User: The target is a JAB domain-containing protein from Bacillales.

Target sequence: MIPIVRVTLKPENYIMQNENYIFGCEEAAPIFIEEISECAREVISMICLNAQNEILNYSVISLGKVDKVSVDYNVLLTTALLSCAKFIIIGHNHPSNNLKPSQVDIDTTKNIGKLCKIVDVELLDSLIVTPEKKWLSIRSYIKNKGDKFNV

Starting nanobody, numbered sequentially along the chain: QVQLVESGGGLAKPGGSLRLSCVATGTTNTIYIMGWYRQAPGKDRELVAEIRKGGRGKYADSVKGRFTISRDDAKNAVYLQMSDLKSEDTAVYYCNIVVPRNPSELNDNDSYWGQGTRVTVSS

Modelled complex:
């Protein structure tokens, strides 16, 4: 017997929001702020977008342990591909209220960008959010230092 | 070439109504923000109302409850319904659109302006 299969995403919950498109960080940041900014541990989450910058979904990618969170690349790529995403935006919180990206944050962002490009998905930005409801664009931070965000 | 064609301005009495229209041509890109600004004589240009694709209208405090912005994406048009007009609404009204330049980079947009349409509110 050979199974015939179909793979799909099942919604677990919904974010109540009137805005369906993202063309600026100021549309993406409030979503991450609302969903993860007050989490006690670091959480990495993702917004998937189609080629018209319309929001497809929001998902939690990784949940942190006491001192760090690492990216589950399999969950990230599987979610993006099953969503048929053209673009993604990732975000994570800093419970400390420190907006400054760590070197790990920067390296992780670049690694995600490289992996996404291989599968024809583009990482638009990586945002840091804090309990004080402030946010920072890692893409802008990297560019201000004279470095590249995507290759 | 992006062109904005404004219409609907003119003379109104206090308490009256006018409807401004603006149609954008010359772009196939998604129009992110459509809006109306105004400039009274001797004053700086100020935002009156704006509306993002898929979003709700946002308004200056001075017009809240009196003006309504709407957009028609099939026609690439934006409208400003002005009601309960006051003499302080007298200004040149400018249509504005914001169009993404690069879909791969957030906040990378071009801004285009209309020529303006005059609104005069006087008894």
């Amino acid at each position: 017997m050979i199974p015939i299969v179909r793979v799909t995403l099942k919604p677990e919950n919904y974010i109540m929001q009137n805005e369906n498109y993202i063309f600026g960080c100021e549309e993406a940041a409030p979503i991450f702020i609302e969903e993860i900014s007050e989490c006690a541990r670091e959480v990495i989450s993702m917004i998937c977008l189609n080629a018209q910058n319309e929001i497809l979904n929001y998902s939690v990618i990784s949940l942190g342990k006491v001192d760090k969170v690492s990216v589950d690349y399999n969950v990230l790529l599987t979610t993006a591909l099953l969503s048929c995403a053209k673009f993604i935006i990732i975000g994570h919180n800093h419970p400390s209220n420190n907006l400054k990206p760590s070197q790990v944050d920067i390296d992780t962002t670049k690694n995600i960008g490289k992996l996404c490009k291989i599968v024809d998905v583009e990482l638009l930005d990586s945002l840091i959010v804090t309990p004080e409801k402030k946010w920072l664009s890692i893409r802008s931070y990297i560019k201000n230092k004279g470095d590249k965000f995507n290759v | 070439q992006v062109q904005l064609v404004e219409s609907g301005g003119g003379l109104a009495k206090p308490g009256g109504s006018l409807r401004l229209s603006c149609v954008a041509t010359g772009t196939t890109n998604t129009i992110y923000i459509m809006g109306w600004y105004r400039q009274a004589p001797g004053k700086d240009r100020e935002l009156v109302a704006e509306i993002r694709k898929g979003g709700r209208g946002k308004y200056a405090d001075s017009v809240k409850g009196r003006f309504t912005i709407s957009r028609d994406d099939a026609k690439n048009a934006v409208y400003l319904q002005m009601s309960d007009l006051k003499s302080e609404d007298t200004a040149v009204y400018y249509c504005n659109i914001v169009v993404p330049r690069n879909p791969s980079e957030l906040n990378d947009n071009d801004s285009y302006w209309g020529q303006g349409t005059r609104v005069t509110v006087s008894s």

Advisor: All structures and binding effects here are inferred by computation, not measured.

User: What does Arg52Asn in the binder's CDR2 do?

Advisor: It is predicted to diminish binding, so the starting design remains the current lead. Arg52 forms salt bridges with target Glu19 and Glu27 and lies against Glu27. The shorter, neutral asparagine cannot make such charge pairs, which probably explains the loss, though the variant cannot be placed reliably on the target.

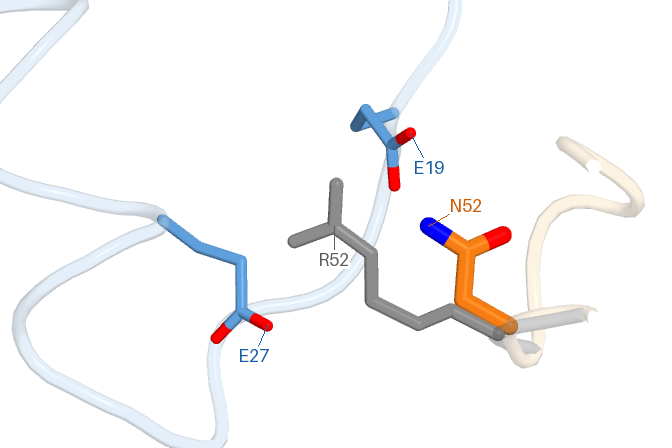
Arg52Asn is overlaid on the earlier pose near target Glu19 and Glu27, with the old side chain gray, the new one orange and target residues blue. Here and below, any dashes link polar atoms that lie close in one sampled model; the text follows the consensus of the predictions, so the two can differ.

User: What about Gly54Ser in the same loop?

Advisor: Computed binding stays about level. Glycine only grazes target Asn18, Glu19 and Tyr21, whereas serine hydrogen-bonds to Glu19, and binder Arg56 gains a salt bridge to that glutamate. These polar contacts may do little more than replace contacts with water. The mutation is not kept.

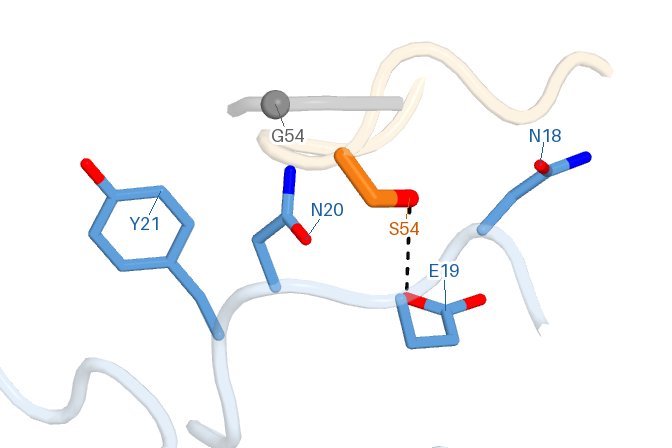
Gly54Ser is shown with target Asn18, Glu19, Asn20 and Tyr21.

User: How do Tyr32Arg in CDR1 and Pro103Arg in CDR3 fare together?

Advisor: The pair is predicted to boost binding, and this variant becomes the current lead. Tyr32 rests against target Phe23 and Glu27 and hydrogen-bonds to the latter. Arginine keeps the Phe23 contact and forms salt bridges with Glu26 and Glu27, a plausible match for this acidic helix. At binder position 103, proline's packing against target Phe87 gives way to glancing contacts.

Elsewhere, binder Lys58 gains a salt bridge to target Glu19, while binder Leu106 loses its packing against target Ile22 and Cys25. The new charge pairs may drive the gain, but neither mutation can be credited alone.

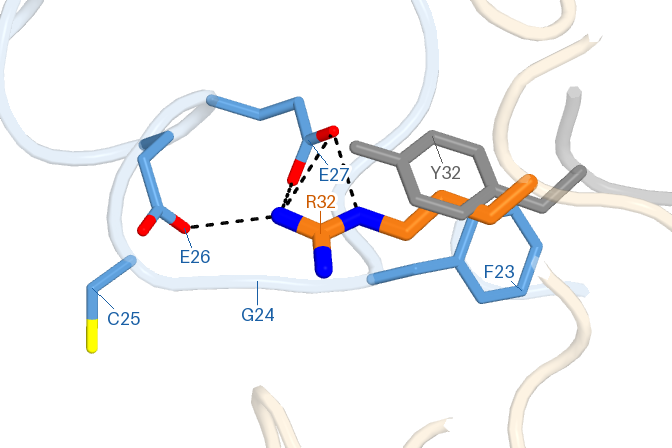
Tyr32Arg is shown beside the target stretch from Phe23 to Glu27.

User: What happens with Arg32Pro plus Leu106Phe in CDR3?

Advisor: Computed binding goes down sharply, and both are discarded. No dependable binding arrangement emerges. Proline cannot reproduce Arg32's salt bridges to target Glu26 and Glu27, and a rigid aromatic ring may fit poorly where Leu106 nestles among target Phe23, Gly24, Ile89 and Leu124. Either mutation could be responsible.

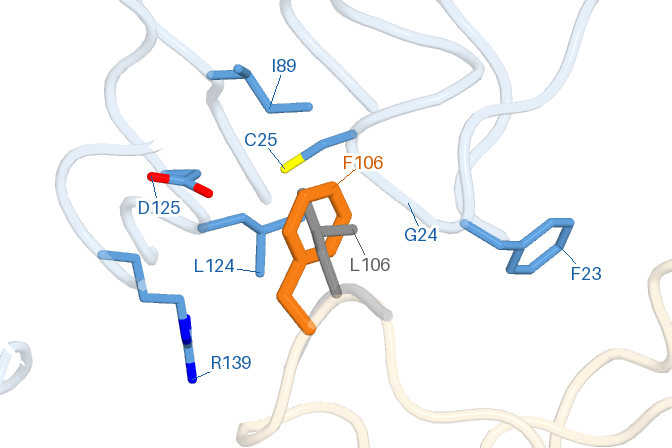
Leu106Phe is shown with target residues including Phe23, Gly24, Ile89 and Leu124.

User: And Gly54Asp with Leu106Lys?

Advisor: These are predicted to diminish binding greatly, so the current lead stands. The variant's position on the target is uncertain, but chemistry suggests two problems. Lysine brings a charge into leucine's largely nonpolar site, and aspartate puts a negative charge near target Glu19.

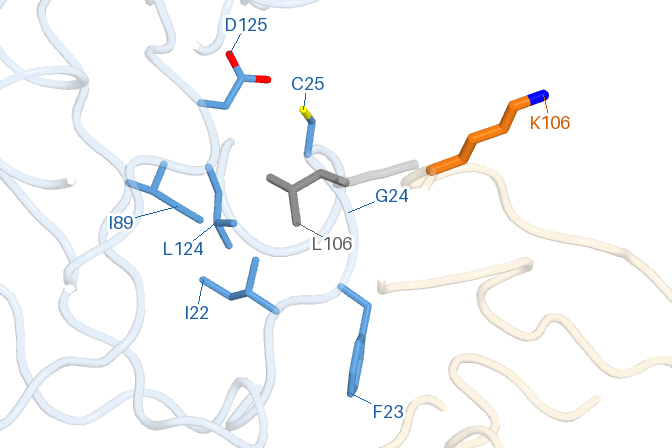
Leu106Lys is overlaid on the earlier pose near target Ile22, Phe23, Ile89 and Leu124.

User: What comes of combining Arg52Leu and Leu106Trp?

Advisor: Computed binding again goes far down, and neither is kept. With no trustworthy model of the complex, the cause is an inference: leucine gives up Arg52's salt bridge to target Glu27, while tryptophan may be too bulky for the space beside target Ile89 and Leu124.

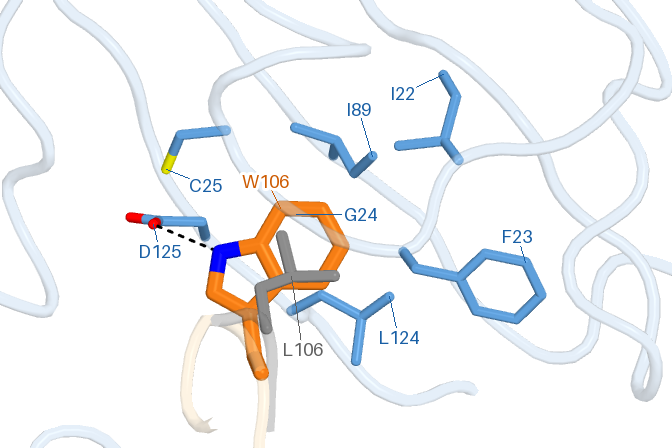
Leu106Trp is shown with target Ile22 through Cys25, Ile89, Leu124 and Asp125.

User: How about Gly55Val in CDR2 with Leu106Val?

Advisor: This variant is predicted to diminish binding severely and is dropped. It settles into no clear binding geometry. Gly55 only skims target Asn18 and Glu19, but its flexibility may matter to the loop. At binder position 106, the shorter valine may not reach the surface that leucine covers.

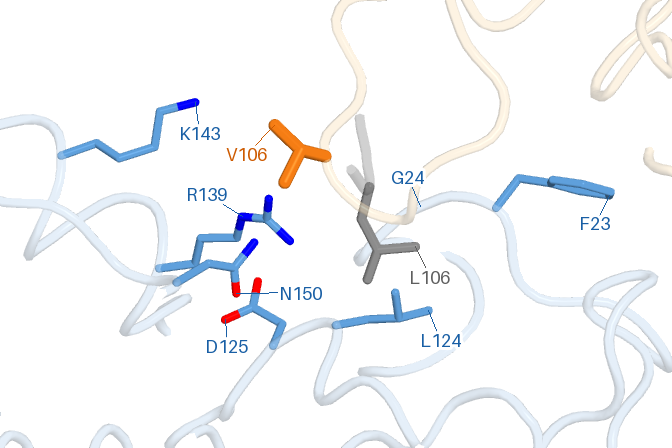
Leu106Val is overlaid on the earlier pose near target Phe23, Gly24, Leu124 and Asp125.

User: What does Ser104Arg do in CDR3?

Advisor: Predicted binding is essentially unchanged, so serine stays. Its hydrogen bond to target Glu122 becomes a salt bridge, and the arginine lies against Phe87 and Glu122, with a backbone hydrogen bond to target Arg139. Binder Arg103 also gains packing against target Asn53. However, the new positive charge sits near target Lys86, and repulsion may cancel the benefits.

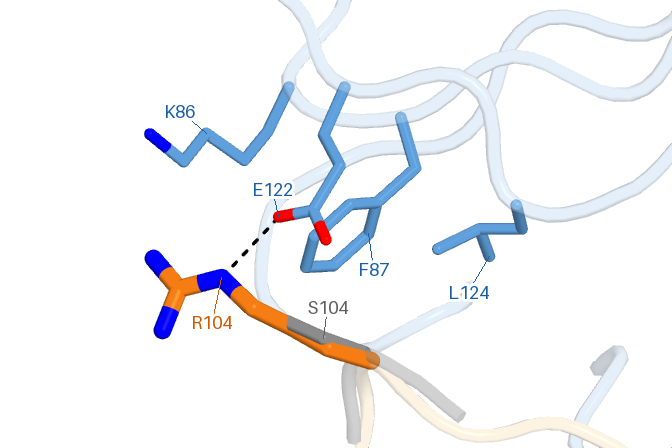
Ser104Arg is shown with target Lys86, Phe87, Glu122 and Leu124.

User: And Asn109His, further along that loop?

Advisor: Computed binding goes down, and the mutation is set aside. Asn109 has no consistent contact with the target. Histidine hydrogen-bonds to the backbone of target Phe23, but binder Asn107 loses its own backbone-to-backbone bond with that residue. This suggests that the original pairing is worth more than its replacement.

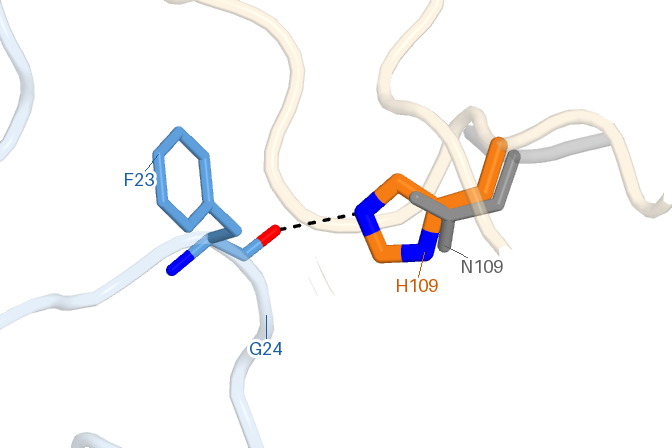
Asn109His is shown with target Phe23 and Gly24.

User: What about Arg56Thr in CDR2 together with Ser104Trp?

Advisor: Computed binding holds about steady, and neither is carried forward. Arg56 only brushes target Asn18, so little is lost when threonine makes no lasting contact. Tryptophan gives up serine's hydrogen bond to target Glu122 and sits loosely near Phe87 and Leu124. Binder Asn107 gains a hydrogen bond to target Glu26, which may compensate.

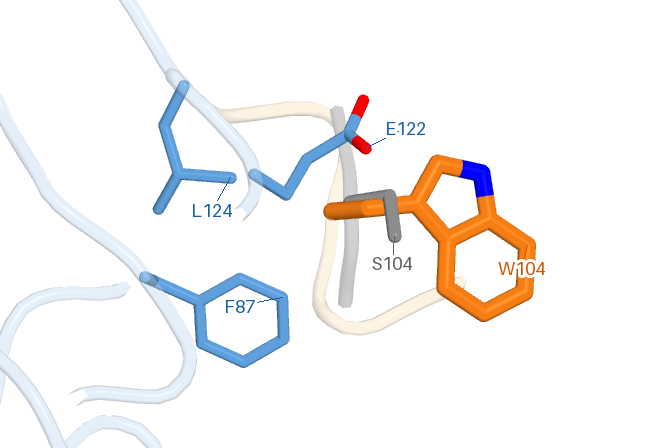
Ser104Trp is shown with target Phe87, Glu122 and Leu124.

User: How does Asn107Asp in CDR3 fare?

Advisor: It is predicted to boost binding greatly, making this variant the current lead. Aspartate has nearly the shape of asparagine and preserves the backbone pairing with target Phe23, the packing against Gly24 and the hydrogen bond to the Cys25 backbone. Its charge adds a salt bridge to target Arg139. A negative charge may also suit the start of the helix at Cys25, since helices begin with unpaired backbone NH groups.

Nearby, binder Arg52 takes over from Arg32 in pairing with target Glu26, binder Glu105 loses its bridge to Arg139, and binder Arg103 settles against target Asn53. The gain belongs to this one mutation, though these shifts may contribute to it.

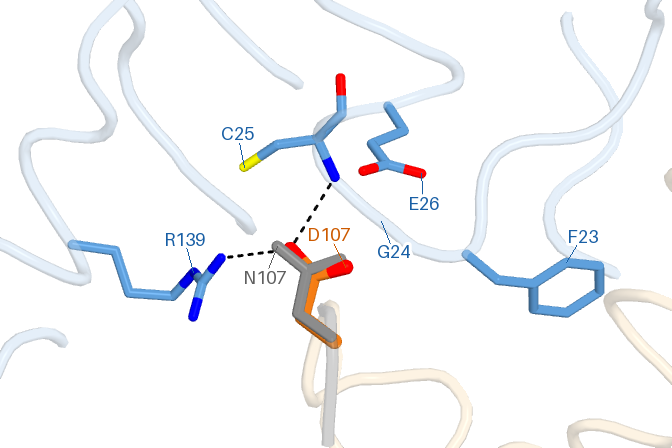
Asn107Asp is shown with target Phe23 through Glu26 and Arg139.

User: What happens with Arg32Tyr and Leu106Phe?

Advisor: Computed binding goes down steeply, so both are rejected. The complex cannot be modelled with confidence. Restoring tyrosine removes the charge that pairs with target Glu27, and phenylalanine may disturb leucine's fit against target Phe23, Gly24 and Leu124.

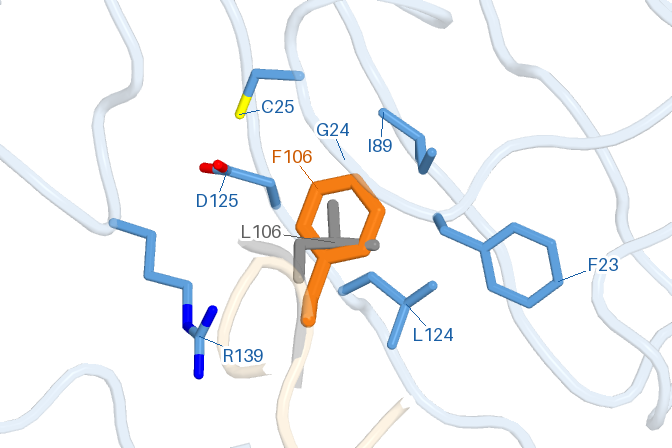
Leu106Phe is shown amid target Phe23, Gly24, Cys25, Ile89 and Leu124.

User: And Leu106Phe with Arg56Pro?

Advisor: That pairing is also predicted to diminish binding greatly, leaving the current lead in place. Phenylalanine keeps leucine's contacts and adds target Ile22, Cys25, Ile89 and Asp125. Proline still lies against target Asn18 but loses arginine's hydrogen bond to it. Meanwhile, binder Arg103 loses its backbone hydrogen bond to target Asn53 and its packing against Asn53 and Phe87. The ring may gain its contacts by displacing part of CDR3, or proline may strain CDR2.

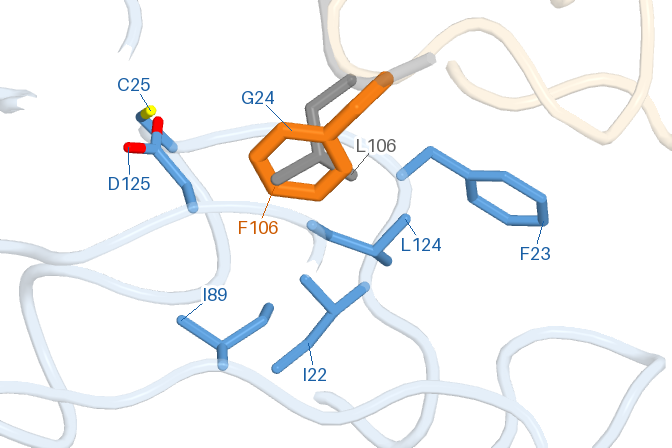
Leu106Phe is shown with target Ile22 through Cys25, Ile89, Leu124 and Asp125.

User: What about Arg32Tyr with Arg103Leu?

Advisor: Computed binding goes down by a wide margin, and both arginines stay. Tyrosine rests against target Phe23 and Glu27, but offers Glu27 a hydrogen bond in place of a salt bridge. Leucine retains the contacts with target Asn53 and Phe87 while trading Gln52 for Phe23, and binder Ser104 gains a hydrogen bond to target Glu122. These modest changes do not explain so large a drop, although removing two positive charges near an acidic surface may matter.

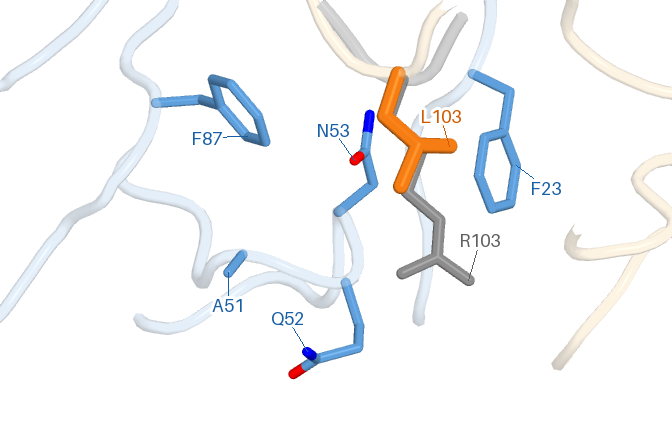
Arg103Leu is shown with target Phe23, Ala51, Gln52, Asn53 and Phe87.

User: How do Pro100Val and Leu106Met, both in CDR3, fare?

Advisor: Together they are predicted to boost binding, and the variant becomes the current lead. Valine lies against target Phe23 as proline does. Methionine gives up leucine's Phe23 contact, keeps target Gly24 and Leu124, and adds Ile22, Cys25, Ile89 and Asp125. Binder Arg103 loses its packing against target Phe87 but gains a hydrogen bond to the Ala51 backbone. Flexible, unbranched methionine may fill the site more comfortably than a ring, though its effect cannot be separated from valine's.

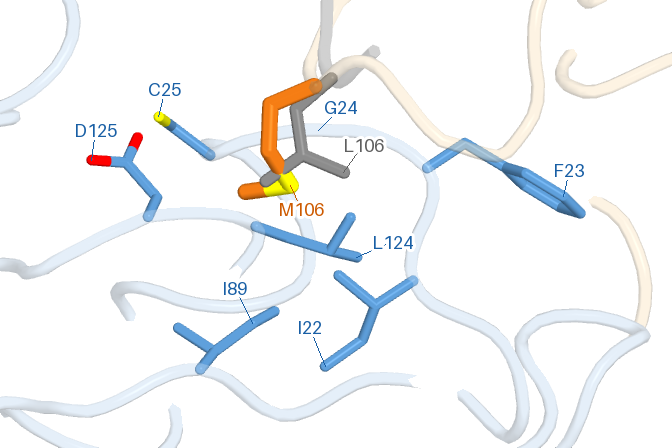
Leu106Met is shown with target Ile22 through Cys25, Ile89, Leu124 and Asp125.

User: Which design is best overall?

Advisor: It is the one carrying Tyr32Arg, Pro100Val, Pro103Arg, Leu106Met and Asn107Asp. Its computed binding is far above that of the starting nanobody, and its interface is modelled with confidence.

Final sequence: QVQLVESGGGLAKPGGSLRLSCVATGTTNTIRIMGWYRQAPGKDRELVAEIRKGGRGKYADSVKGRFTISRDDAKNAVYLQMSDLKSEDTAVYYCNIVVVRNRSEMDDNDSYWGQGTRVTVSS

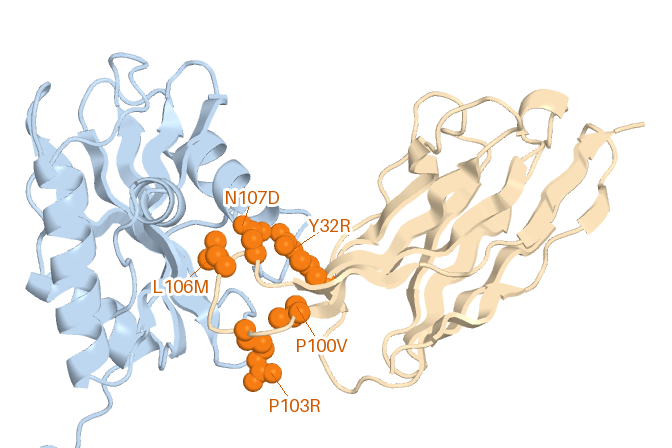
The final complex is shown with the target pale blue, the binder pale orange and side chains that differ from the start as orange spheres.

User: What does this target want from a binder?

Advisor: The predictions favor positive charges facing target Glu19, Glu26 and Glu27, supplied by binder Arg32, Arg52 and Lys58. They also favor covering target Phe23, here with binder Thr30, Arg32, Lys53 and Val100.

In CDR3, the clearest preference is for aspartate at 107, bonded to the backbone of target Phe23 and Cys25. Target Arg139 pairs with binder Glu105 in the final model, as does Lys143, so aspartate's advantage may not rest on its salt bridge. Position 106 appears to need a flexible, medium-sized nonpolar side chain, methionine or leucine, against target Ile89 and Leu124. Binder Arg103 reaches target Ala51 and Asn53, though its contribution is never isolated.

The predictions argue against removing the charge at binder position 32 or 52, or disturbing the backbone pairing at 107. Aromatic residues, lysine and valine at 106 all accompany large predicted losses, always alongside another mutation. Extra polar contacts at 54 or 104 bring no clear computed benefit.